Nanobody variants against a dTTP/UTP pyrophosphatase

The target is a dTTP/UTP pyrophosphatase from Lachnospiraceae: MIDQQDVLVLASQSPRRRELLSRVGIAFRVTPSTVEERITKTAPDEVVRELSFQKAEDVASKEPEGVWVLGADTVVALAGKILGKPADAEEAKDMLRQLSGRSHSVYTGVTLYRRMDGKTTAETFSEETKVTFYPMTEDEICRYVDSGDPMDKAGAYGIQGPAAAFIQCIEGDYNNVVGLPVAAVYQRWKEILRHGK

The starting binder is a nanobody: EVQLVESGGGLVQPGGSLRLSCAASGFSFSLSYMSWVRQAPGKGLEWIGQISVLDSARYNPSLKSLVTISRDNSKNTLYLQMNSLRAEDTATYYCASNFRGGWGGSIDALDYWGQGTTVTVSS

Structure prediction before any mutation:
């Protein structure tokens, strides 16, 4: 029987983050964040930390005290620019043209957040993975965008889908590129559960 | 606090040109989508165009030949260049931003708004 206080609240509707948490056996439920995002940082690691915190704090305000909330945010960083999810197919193509034949970094920020006894506890970290693309033809970009796979993903691609054909290599955590550095999350959650007893 | 402050409005003759500026503060300007919207007297809001985080601009098709949107990230400033102005271009011009959610051809996607600057095209 899982104690409800041992159930993590995921402040995200991302199917990939849900699948990753399930894969490693973390008990969780979903309460999506509705906060309007405000970005005051410019470095990608600071941006994802800031956004992950905002999402976790928002959901925690809606949950009972003692509940741990996981906030997360993922961006693609390329040449001083930060790419989120594309709004439409034309933006998705523009993003892929920029990534084609180049290296970029994927950053995910994670915040573990709890309110208890008038006190807030938050642990925020980020993970970086470098990704290198082969050159893509215009036809390959159009066909990939037509699949719809890019539309809910930072940088307009998912490493688990058809874009796998264009990824030459990565340096770092694969699951971070998928959407969550779930090994790092697991280690921190394990420590939280040990110390909370 | 997010602030968007438009300037450069005023009286201009038909056929003239005008450049509007929008000074931004309190947020990461270079990481934001920035838009221009206008409202003629007694009319609804009309989207003019938007510049992306990749500095790619899109425009309302009816206005595309008349306007150019640009930005200077080092000065946190958005610009609207307007040419060949007509009396029907008389309006209050607003600067607006959204951080994520992508391209706006939709005013509903715009999170923060300036107070506006008035352009009057008249003899």

The site spans two target loops, E36 to T42 and K81 to D88, along with nearby hydrophobic side chains and an acidic helix bearing E90, E91 and D94. Numbering runs sequentially along each chain and follows no antibody scheme. All structures here are models, and every effect on binding is an estimate that no experiment has checked. Each step is built on and compared with the best design so far, called the template.

Q: What does V53T, in the binder's CDR2, do?

A: It comes out behind in the prediction. Valine only grazes target K81, I82 and L83, and the threonine variant cannot be placed reliably, so the contacts offer no explanation.

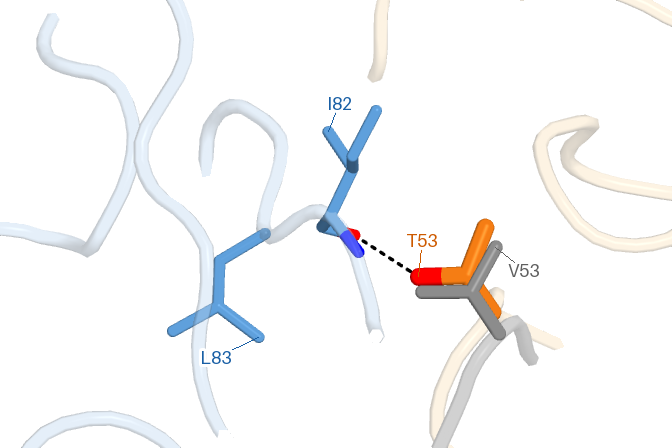
V53T beside target I82 and L83, with the old side chain gray, the new one orange and target residues blue. Dashes in these pictures mark polar contacts in a single prediction; a bond that most other predictions lack is treated as absent in the text.

Q: How do S28M, L31H and Y33Q fare together in CDR1?

A: Predicted affinity is lower. In the template, S28 hydrogen-bonds to the backbone of target I39 and K41, L31 rests on target I82, and Y33 bonds to target E91. The variant has no dependable pose, and no single swap can be blamed.

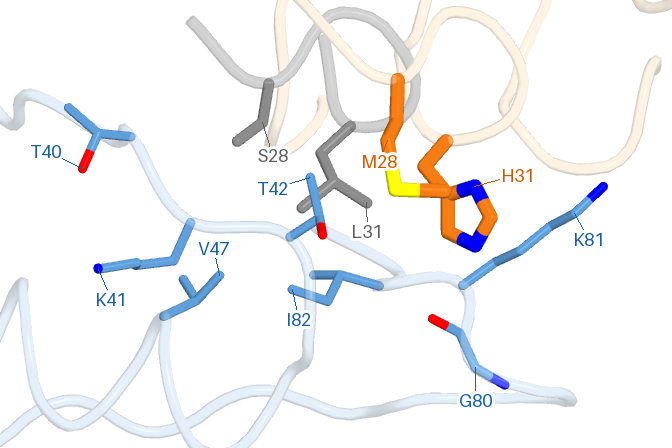
L31H and S28M near target T40, K41, T42 and I82.

Q: What about G102T in CDR3?

A: Predicted affinity is about unchanged, and the template stays. Glycine brushes target A87, and threonine brushes P86 as well. Binder W103 settles against target A87 and M151, with no clear benefit.

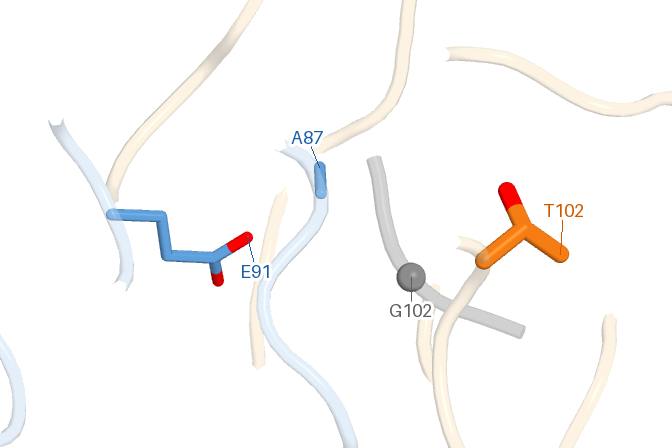
G102T with target A87 and E91.

Q: And next door, W103P?

A: This is expected to be a far stronger binder, and it becomes the template. Tryptophan makes only glancing contact with target A87 and D88, as proline does with P86 and A87. Elsewhere, binder G102 gains a backbone hydrogen bond with target K85, F99 reaches target V75, and Y33 trades its bond to target E91 for one to the G84 backbone, while L31 leaves target I82. Proline restricts the backbone, so it may favor a CDR3 shape that fits the target loop.

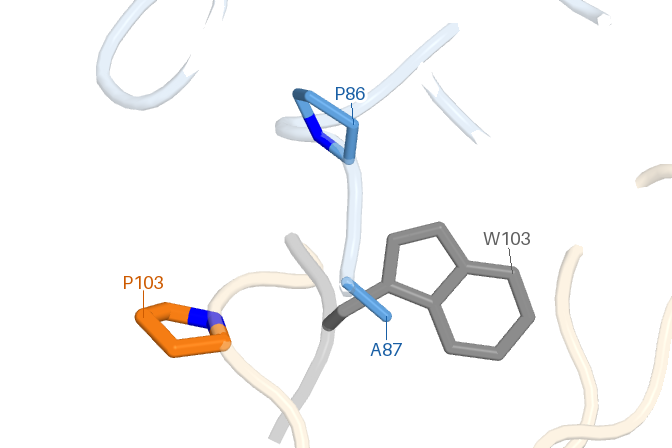
W103P by target P86 and A87, with the old binder laid onto the new pose.

Q: What happens with R58Y in CDR2?

A: It is disfavored by the calculation. Arginine forms salt bridges with target D88 and D94. Tyrosine lies against target E91 and hydrogen-bonds to D94, but carries no charge, which may be the cost in this setting. Binder Y33 regains its bond to target E91, while S28 and L31 lose contacts with target T40 and I39.

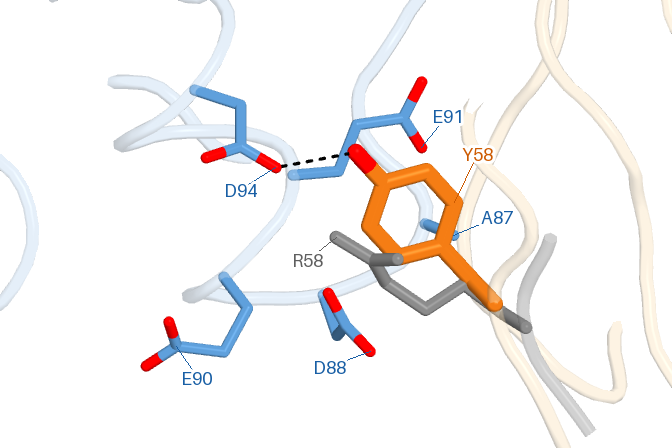
R58Y among target D88, E90, E91 and D94.

Q: How does R58Q compare with the template?

A: It is expected to reduce affinity. Glutamine rests on target A87 and replaces neither salt bridge. The same contacts with target T40 and I39 disappear, and the template keeps its arginine.

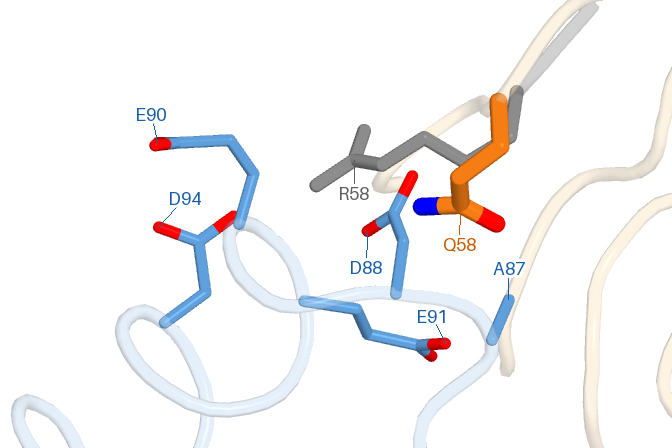
R58Q among target A87, D88, E91 and D94.

Q: Suppose L31V in CDR1 is combined with S52N and R58Y in CDR2?

A: Predicted affinity is higher, and all three enter the template. V31 keeps leucine's contact with target T42 but drops I39. N52 hydrogen-bonds to target E91, which serine hardly reached, and Y58 lies against target E90 and E91 while bonding to D94. Binder S28, Y33 and Q50 add contacts with target T40, E91 and A87, respectively. Since R58Y alone falls behind, its partners presumably offset its cost or change its surroundings.

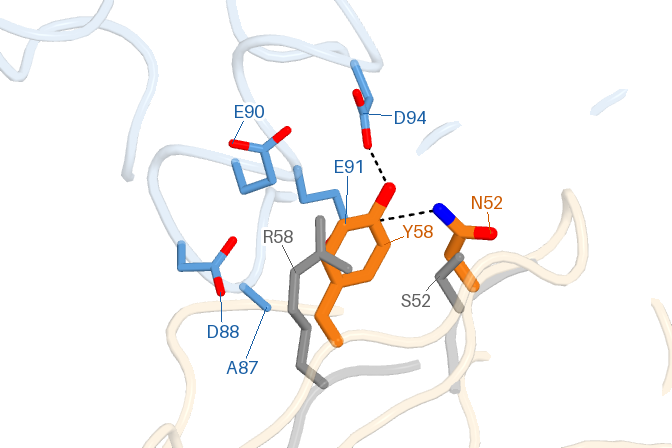
R58Y and S52N facing target E90, E91 and D94.

Q: What is the effect of S28W in CDR1?

A: The variant is expected to be a much weaker binder. Serine hydrogen-bonds to the backbone of target I39, T40 and K41. Tryptophan leans on T40 and T42 but keeps only the T40 bond, and binder V2 and G26 lose target R38. The large ring probably keeps CDR1 from lying close to this loop.

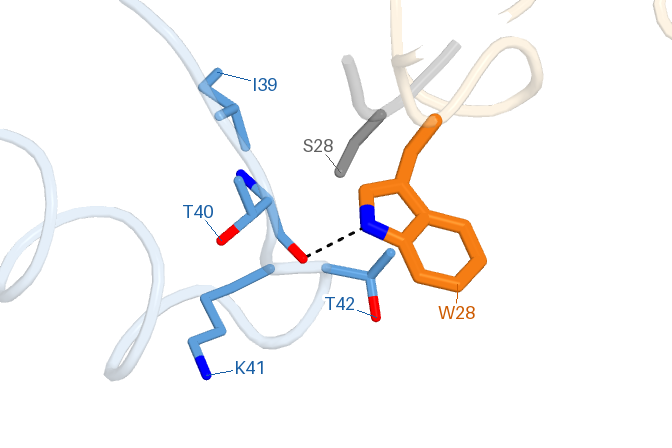
S28W along target I39, T40, K41 and T42.

Q: What comes of one swap in each CDR: S28D, Y58N and F99I?

A: The design comes out far behind in the prediction, and its pose shifts. D28 keeps none of serine's contacts, and N58 leaves the target's acidic helix for A87 and D88. F99 nestles among target I39, V47, L51, V75 and I82, whereas isoleucine reaches only I39, T42 and V47. Any of these losses could contribute.

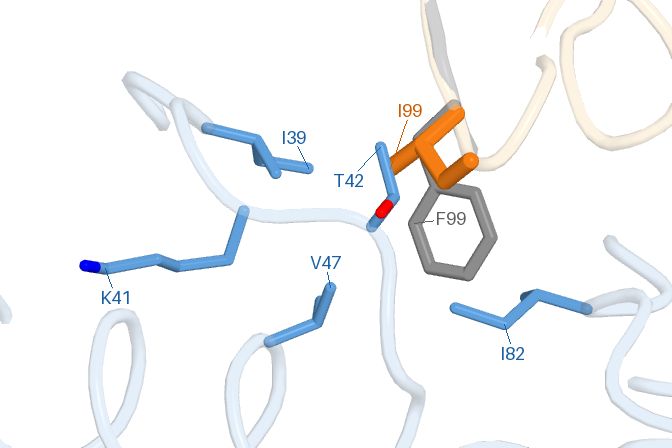
F99I near target I39, T42, V47 and I82, with the old binder laid onto the new pose.

Q: What about V53L and Y59T in CDR2, with P103N in CDR3?

A: Predicted affinity is much lower. L53 rests on target I82, which valine only skimmed, while position 59 makes no lasting contact either way. N103, like proline, scarcely meets the target, and binder Y33 loses its bond to target G84. Losing proline's rigidity is a plausible cause, though this step cannot isolate it.

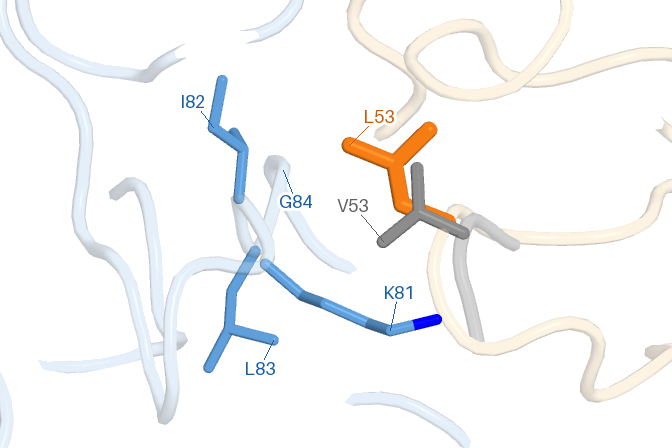
V53L beside target K81, I82, L83 and G84.

Q: How do V31F and Y33A in CDR1 fare alongside Y58R in CDR2?

A: They are strongly disfavored by the calculation, and no trustworthy pose emerges. Alanine cannot make tyrosine's hydrogen bonds to target G84 and E91, and phenylalanine may crowd the place where valine meets target T42. What arginine does at the acidic helix here is unknown.

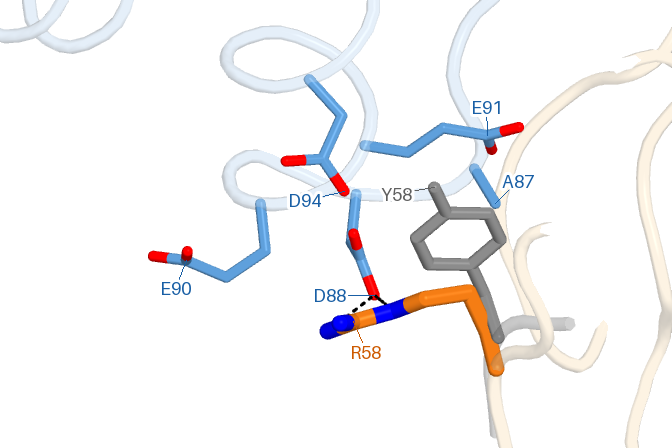
Y58R with target D88, E90, E91 and D94.

Q: And Q50R and Y58R in CDR2, with G102V in CDR3?

A: These are expected to reduce affinity sharply. R50 keeps glutamine's contact with target A87 and adds a salt bridge to E91, while R58 pairs with target D88 and drops tyrosine's bond to D94. However, V102 lacks glycine's backbone bond with target K85, and binder Y33 loses its bond to target E91. The new charge pairs apparently do not repay those losses.

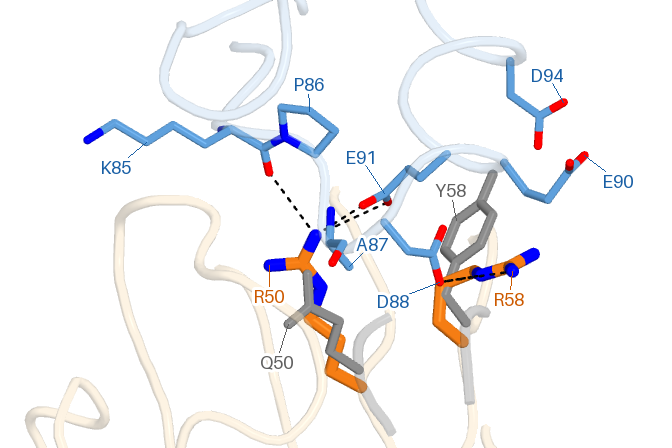
Y58R and Q50R near target K85, A87, D88 and E91.

Q: What does V31L in CDR1 do by itself?

A: It comes out far behind in the prediction. Both side chains touch target T42, but with leucine, binder S28 no longer sits against target T40. That small change hardly explains so large an effect, though the step does show that valine matters in this template.

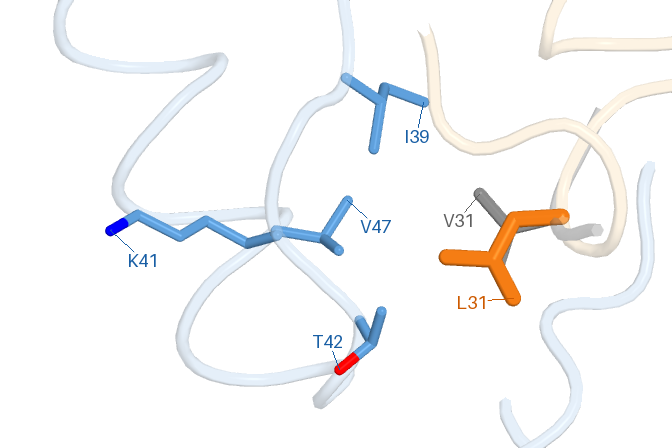
V31L near target I39, K41, T42 and V47.

Q: What does V53T in CDR2 do on the present template?

A: It is expected to enhance affinity, and it is carried forward. Valine merely brushes target K81, I82 and L83, whereas the similarly sized threonine brings a hydroxyl and hydrogen-bonds to the I82 backbone. Binder Y112 loses contact with target E36. The same swap falls behind on the starting design, so the intervening swaps may position CDR2 to make this bond.

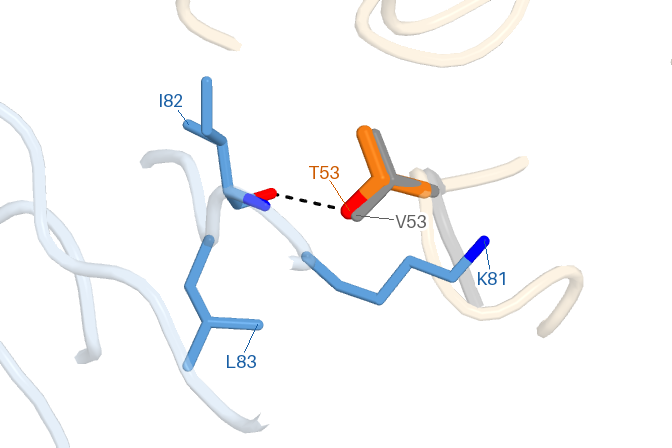
V53T beside target K81, I82 and L83.

Q: What happens with Q50R in CDR2, plus S97R and G104P in CDR3?

A: The result is expected to be a far weaker binder. R50 again pairs with target E91, and binder Y33 again loses its bond there, which suggests competition. R97 bonds to the backbone of target E37, where serine had no stable contact. P104 touches target A87 but loses glycine's backbone bond to it, perhaps because proline has no amide hydrogen. The blame cannot be divided among the three.

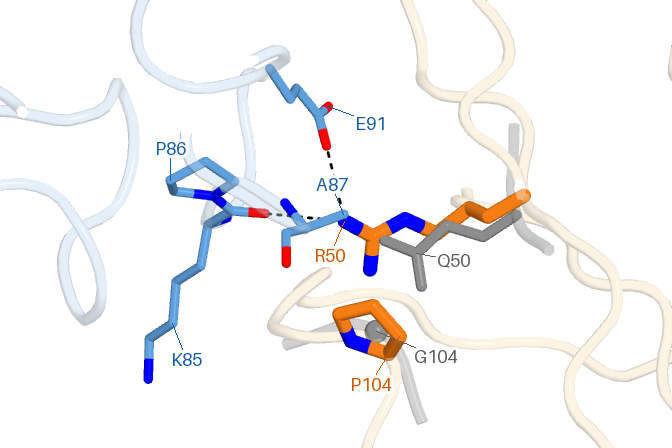
Q50R and G104P by target K85, P86, A87 and E91.

The best design overall carries L31V, S52N, V53T, R58Y and W103P. Its interface is modelled with confidence, and its predicted affinity is far higher than that of the start.

Its sequence is: EVQLVESGGGLVQPGGSLRLSCAASGFSFSVSYMSWVRQAPGKGLEWIGQINTLDSAYYNPSLKSLVTISRDNSKNTLYLQMNSLRAEDTATYYCASNFRGGPGGSIDALDYWGQGTTVTVSS

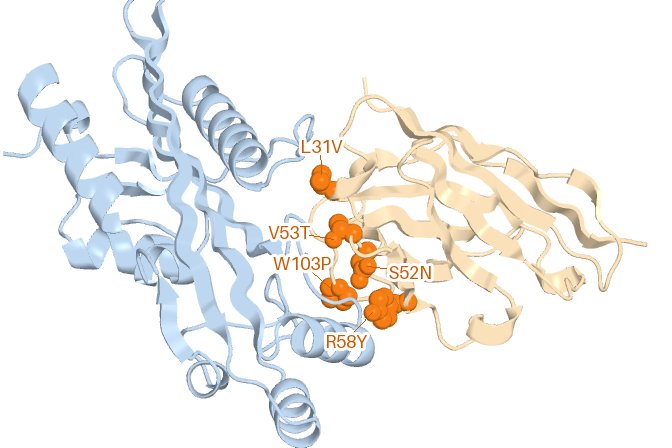
The whole final complex, with the target pale blue, the binder pale orange and side chains that differ from the start as orange spheres.

What, then, does this target want? The predictions favor a binder that hydrogen-bonds to the backbone of both target loops. Along target I39 to T42, that means a small polar serine at binder position 28 and a compact valine at 31. Along target I82 to A87, it means binder Y33, T53 in the right company, and a CDR3 in which G102 and G104 bond through their backbones on either side of P103.

The favored design also sets the binder's aromatic F99 in the hydrophobic patch and pairs its R100 with target E37 and D73, although neither position is varied alone. At the acidic helix, the predictions favor the binder's neutral hydrogen bond donors Y33, N52 and Y58 as a set. They disfavor bulk at 28 or 31, and removing the charge at 58 with no accompanying swaps. They also disfavor the combinations that put arginine at 50 or disturb G102, P103 or G104, even when new salt bridges form.